Engineer: The target is a DUF3024 domain-containing protein from Thermomonosporaceae: MFDDFGPAERLHAAVRRCAPQIAAAPVQDEEAGLTRVIVTYRDAGPWLIRWDGTSYTWHNGPHKDTRLGPDPETAAARVATTLGATP

The starting nanobody, numbered sequentially along its chain, is: QVQLQESGGGLVQAGDSLRLSCAASGRTGNIYIMGWFRQAPGKEREFVAASGTHNFYADSVKGRFTISRNNAKNTVYLQMNSLKPEDTAVYYCVAFVPVSGVSSHFARARMYWGQGTQVTVSS

Predicted starting complex, target first:
């Protein structure tokens, strides 16, 4: 069933499970009040990932607005591939 | 509860250098990342550079901009060399501050923005 935390927290947990070498954290934007996930790996990033209501989506960076899909495990694997982190 | 104070913006000519500073004050604790985003007219904010465990740069500024940080002062600097008209933007300082009681980079953080400083590069 549902966890006690939202989509950003689910993606963060999924990144930690599938690619623990990626530095990732949920981040609440003080201006907007929205929670996103910041990711970095070696010289890639820092990039933010948002939940747009239906999908995880790159919020900035070279893949800005590219959709990662609704499933946190699948999205996390795609994040790892994009950052060059071996799954 | 964290305030960011930017300085160093201005009007310069193409090829000039400019150094931006941003000091964090308030309940800062151990700041995870400090950095810079910029927003040109008609565009969304875009990442420029950040300093955490490593230094990170957008491709468009690599080799021209250098980020550095004085942790004792909670201050981040952006040295901008070989400025181009396309660098014209409002530059915003950001800080990622861990929520109290959590001490790792896997911890939830709060993202704070500065008010912005205008950089204008004329040709």

Analyst: Every structure and every effect on binding discussed here is computed rather than measured.

Engineer: The binder's F106, in CDR3, rests against R16 on a target helix. What does F106Q do?

Analyst: The variant underperforms the starting design in silico, so F106 stays. No reliable pose emerges, which leaves the cause uncertain, but glutamine may give up the ring's packing without supplying anything in return.

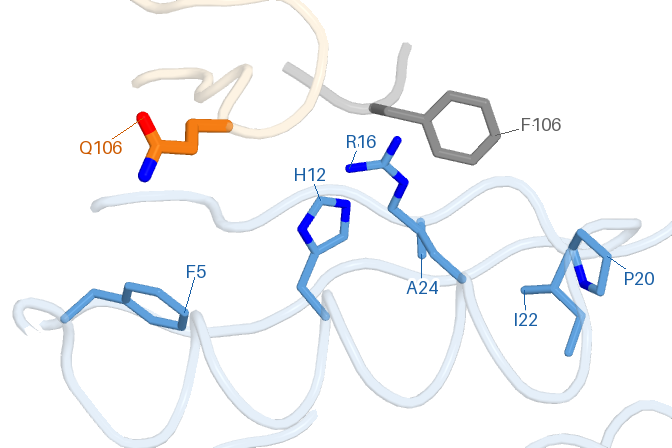
F106Q is overlaid on the earlier pose near target H12, R16 and A24, with the old side chain gray, the new one orange and target residues blue. Here and below, any dashes link polar atoms that lie close in one sampled model; only those that persist from model to model count as bonds in the text.

Engineer: Also in CDR3, F96 packs against target V27 and I38, while R110 only grazes target V27 and Q28. What about F96W with R110S?

Analyst: In silico, the pair underperforms the running best and is dropped. The complex cannot be modelled with confidence. Tryptophan may be too bulky for that hydrophobic patch, or losing arginine's charge may matter, and this variant cannot separate the two.

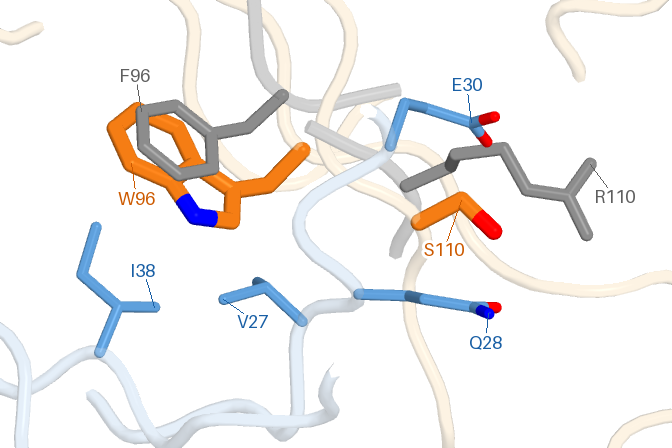
F96W and R110S are shown with target V27, Q28, E30 and I38.

Engineer: The binder's Y112 lies against E30 in a target loop. How does Y112Q fare?

Analyst: It underperforms in silico, and tyrosine is kept. With no trustworthy pose, I can only infer that the flat ring gives the glutamate side chain a better surface to lie on than a flexible amide does.

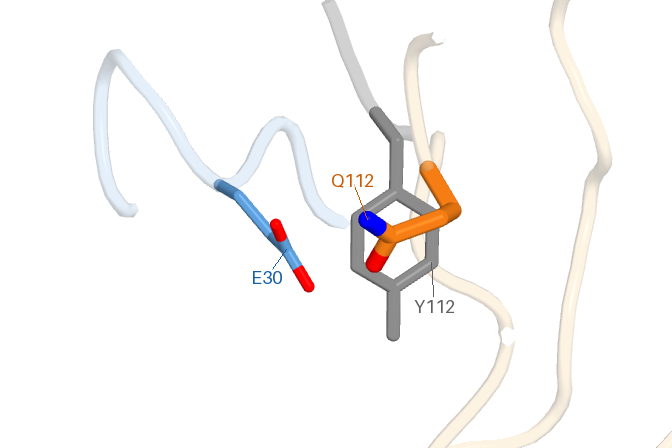
Y112Q is shown beside target E30.

Engineer: In CDR2, F56 covers target T40 and the loop from D43 through P46. What happens with F56I?

Analyst: This mutation underperforms the running best in silico, so F56 remains. The new contacts are uncertain. Isoleucine is still hydrophobic, but its short, branched shape probably cannot span the loop as a ring can.

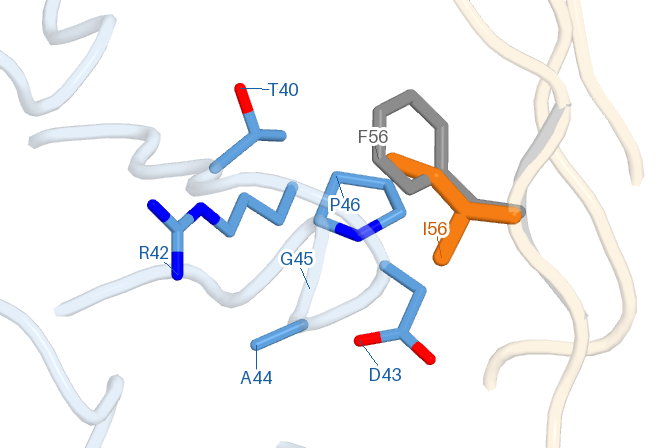
F56I is overlaid on the earlier pose beside target T40 and R42 through P46.

Engineer: Back at binder F106, with its ring against target R16, what does F106N give?

Analyst: It outperforms in silico and becomes the running best. N106 still packs against R16, hydrogen bonds to the backbone of target A24, and uses its own backbone to bond with target H12. Binder R108 also gains contact with target P26. Since glutamine carries the same amide on a longer chain, asparagine's shorter reach or backbone preferences probably suit this spot.

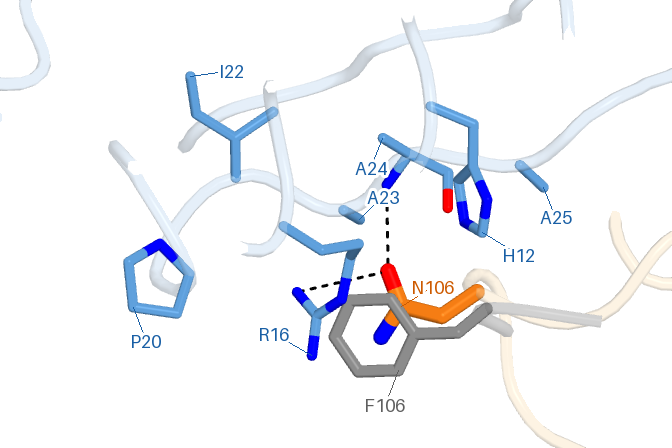
F106N is shown among target H12, R16 and A24.

Engineer: Binder A109 pairs backbone to backbone with P26 and Q28 on a target strand. What comes of A109M?

Analyst: The variant outperforms the running best in silico, so M109 is carried forward. The backbone pairing holds and the side chain now reaches target V27, although binder N106 loses its bond to target H12. Methionine likely helps by adding hydrophobic cover to an already paired strand.

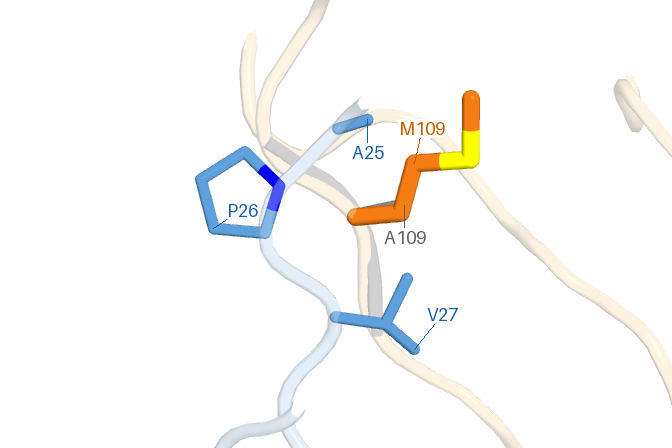
A109M is shown with target A25, P26 and V27.

Engineer: Suppose F56L, N106P and A107L come together. Binder F56 covers target T40 and D43 through P46, N106 packs and hydrogen bonds with target R16, and A107 brushes target A25 and P26.

Analyst: That combination underperforms by a wide margin in silico and is discarded. It has no dependable pose. Leucine removes an aromatic face, proline removes hydrogen bond donors and restricts the backbone, and the other leucine adds bulk. Any of these could contribute.

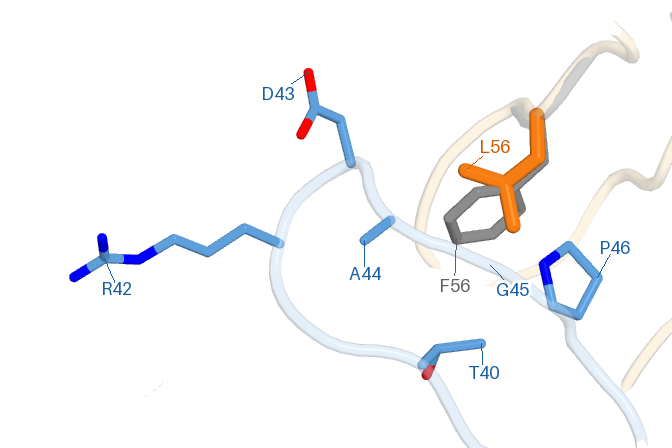
F56L is overlaid on the earlier pose near target T40 and R42 through P46.

Engineer: What about F96M alone, where the binder's ring meets target V27 and I38?

Analyst: In silico it falls far short of the running best, and F96 stays. The binder is not placed with any confidence. Methionine is nonpolar too, which suggests these strand residues need the ring's shape and rigidity as well as its hydrophobicity.

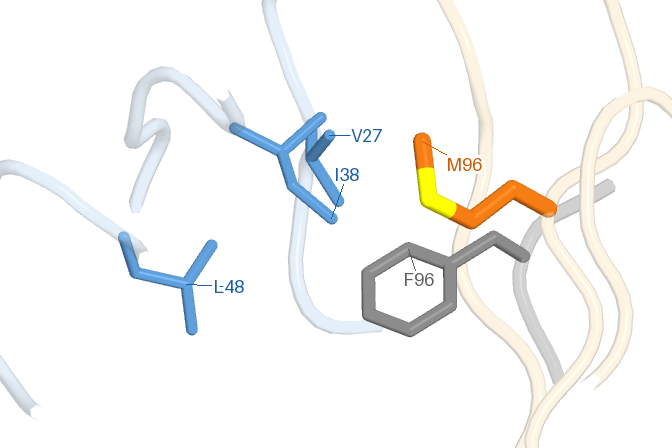
F96M is shown with target V27, I38 and L48.

Engineer: Binder F56 still lies across target T40 and D43 through P46. How does F56Y compare?

Analyst: It comes out about level in silico, so the running best is unchanged. Tyrosine packs against target T40, D43, G45 and P46, nearly the same footprint. The retained ring seems to do the work, with no evident gain from the hydroxyl here.

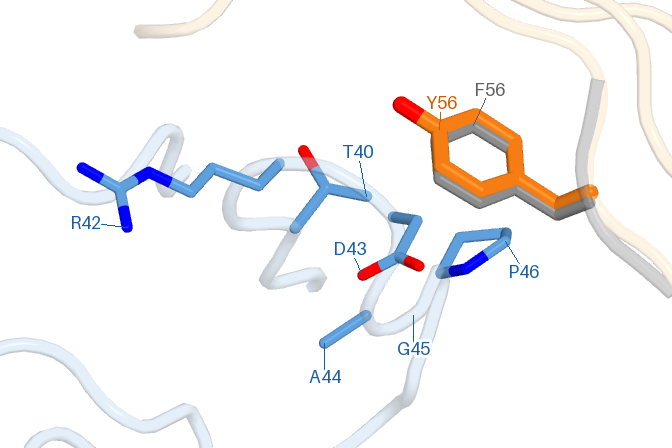
F56Y is shown against target T40 and R42 through P46.

Engineer: H54 in CDR2 skims target R42, and binder S104 has no steady partner on the target. What do H54Y and S104P do together?

Analyst: They roughly match the running best in silico, and the pair is not adopted. Y54 packs against R42, while P104 makes no lasting contact. The added packing may be worth little, or the proline may offset it.

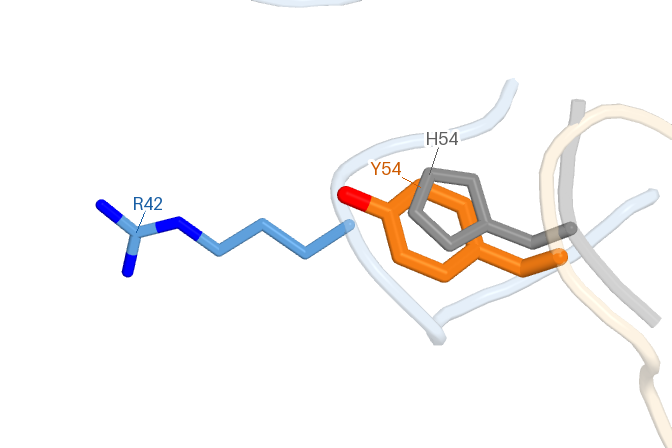
H54Y is shown beside target R42.

Engineer: I33 in CDR1 lightly touches target I38 and P46, and binder F96 sits on target V27 and I38. What about I33V with F96L?

Analyst: This variant heavily underperforms in silico, so neither mutation is kept. No convincing pose is found. Both mutations shrink side chains near target I38 and may leave that patch poorly covered, though neither can be blamed individually.

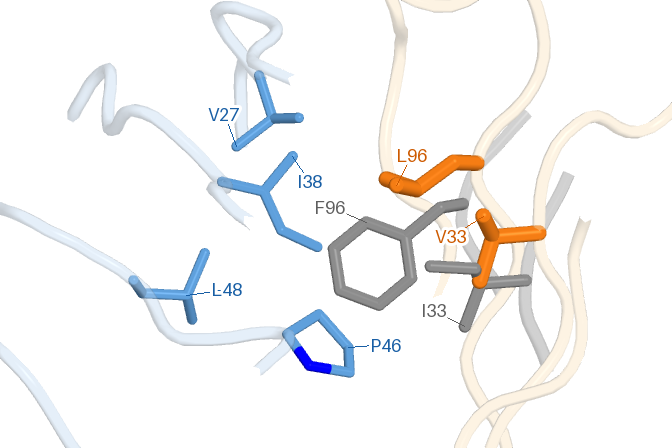
F96L and I33V are shown with target V27, I38, P46 and L48.

Engineer: Now take H54Y, F56Y and H105T. Binder H54 skims target R42, F56 covers target T40 and D43 through P46, and H105 just reaches target A24.

Analyst: Together they outperform in silico, and all three enter the running best. Y54 packs against target R42 and D43. Y56 keeps the whole phenylalanine footprint and adds a hydrogen bond to the R42 backbone, while T105 settles against target A23. The tyrosines may cooperate on that loop, or threonine may supply the gain; no variant tests H105T alone.

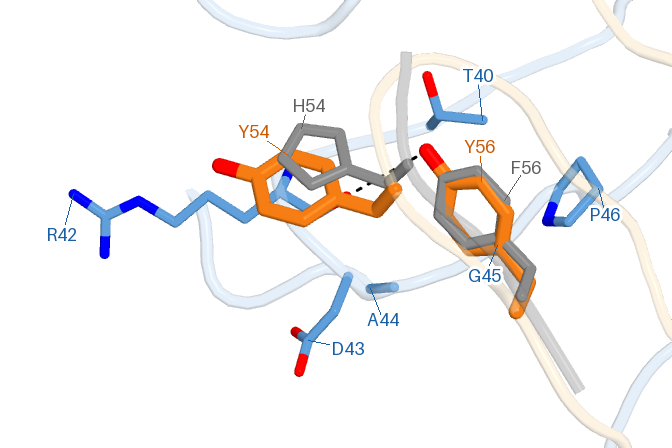
F56Y and H54Y are shown along target T40 and R42 through P46.

Engineer: Binder A107 makes only glancing contact with target A25 and P26. What does A107P change?

Analyst: In silico the result is about even, so the running best keeps alanine. P107 packs against target H12, and the backbone of binder T105 bonds to target R16. Meanwhile binder N106 loses its packing against R16 and its bond to target A24. The gains and losses plausibly cancel.

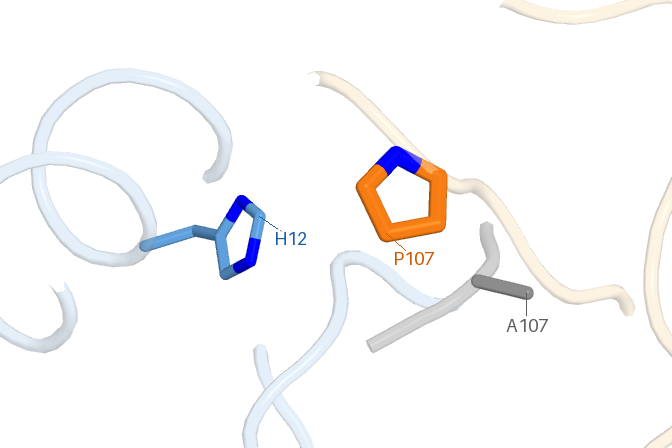
A107P is shown beside target H12.

Engineer: Binder M111 forms backbone hydrogen bonds with target Q28 and E30 and packs against target D29 and L48. How does M111I do?

Analyst: It underperforms severely in silico, and M111 is retained. Isoleucine packs only against target V27, without the backbone pairing. Binder R45 also loses its salt bridge to target E31, Y112 its contact with target E30, and W113 its bond to target D29. Branching next to the backbone may push this whole stretch out of alignment.

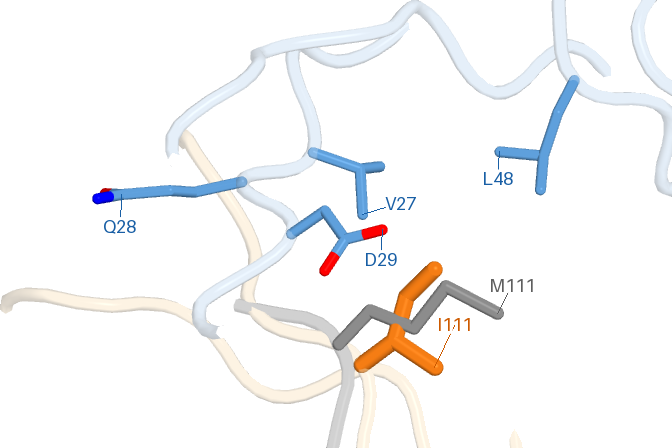
M111I is shown with target V27, Q28, D29 and L48.

Engineer: In the running best, R110 lies against target E30 and forms a salt bridge with it. What follows from R110G?

Analyst: The variant greatly underperforms in silico, so arginine stays. Glycine merely grazes target Q28, although binder M111 gains contact with target V27. The lost salt bridge is a likely cause, and glycine may also loosen the paired strand.

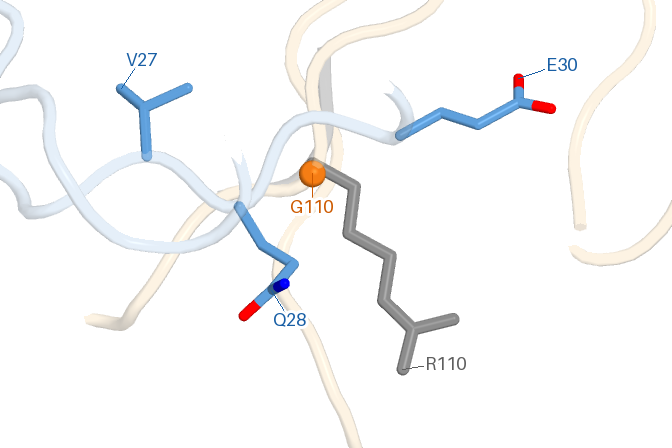
R110G is shown with target V27, Q28 and E30.

Engineer: And R110H, replacing that same binder arginine paired with target E30?

Analyst: It also trails far behind the running best in silico and is rejected. Histidine scarcely reaches target Q28. Binder M111 loses its backbone bond to E30, Y112 its packing there, and W113 its packing against target E31. New contacts from binder R108 to target L34 and from M111 to target V27 evidently do not compensate. Both replacements suggest this acidic loop favors a long, positively charged side chain.

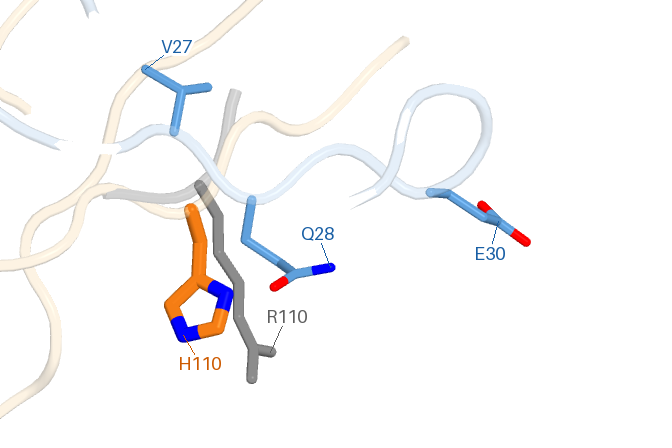
R110H is shown with target V27, Q28 and E30.

Engineer: N55 in CDR2 has no steady target contact, and binder A107 still brushes target A25 and P26. What about N55L with A107P?

Analyst: The pair outperforms the running best in silico, and both are kept. L55 has no steady target contact either, while P107 rests on target A25. Binder R108 switches its salt bridge from target E9 to D4, R110 gains a hydrogen bond to target Q28, and the T105 backbone bonds to target R16. Binder N106 lets go of target R16 and A24. Since A107P alone is neutral, N55L appears to matter, perhaps in concert with the proline, but its contacts do not explain how.

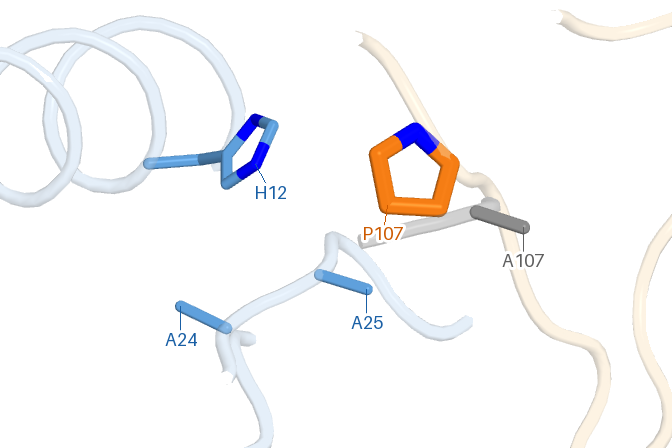
A107P is shown with target H12, A24 and A25.

Engineer: Which design is best overall?

Analyst: The one carrying H54Y, N55L, F56Y, H105T, F106N, A107P and A109M. It far outperforms the start in silico, and its interface is predicted with confidence.

Its sequence is: QVQLQESGGGLVQAGDSLRLSCAASGRTGNIYIMGWFRQAPGKEREFVAASGTYLYYADSVKGRFTISRNNAKNTVYLQMNSLKPEDTAVYYCVAFVPVSGVSSTNPRMRMYWGQGTQVTVSS

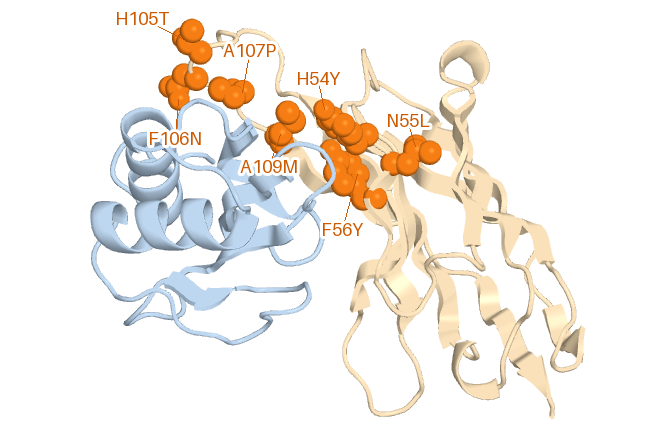
The whole final complex is shown with the target pale blue, the binder pale orange and the side chains that differ from the start as orange spheres.

Engineer: So what does this target want from a binder?

Analyst: The predictions favor a CDR3 that pairs its backbone with target P26, Q28 and E30. Along that binder stretch, they prefer methionine at 109 to cover target V27, arginine at 110 to meet target E30, unbranched methionine at 111 to reach target L48, and tyrosine at 112. Framework R45 and W113 contact the same acidic region, and framework E44 pairs with target K64, though none of these three is varied.

They also favor aromatic rings on two patches: binder F96 on target V27 and I38, and phenylalanine or tyrosine at binder 56 across target D43 through P46. Asparagine is preferred at binder 106, though its direct contacts do not persist, and the binder's Y54, L55, Y56, T105 and P107 are supported only in combinations.

The predictions argue against replacing the binder's rings at 56, 96 or 112 with nonaromatic side chains, putting glutamine at 106, branching near the backbone at 111, or giving up the long positive side chain at 110.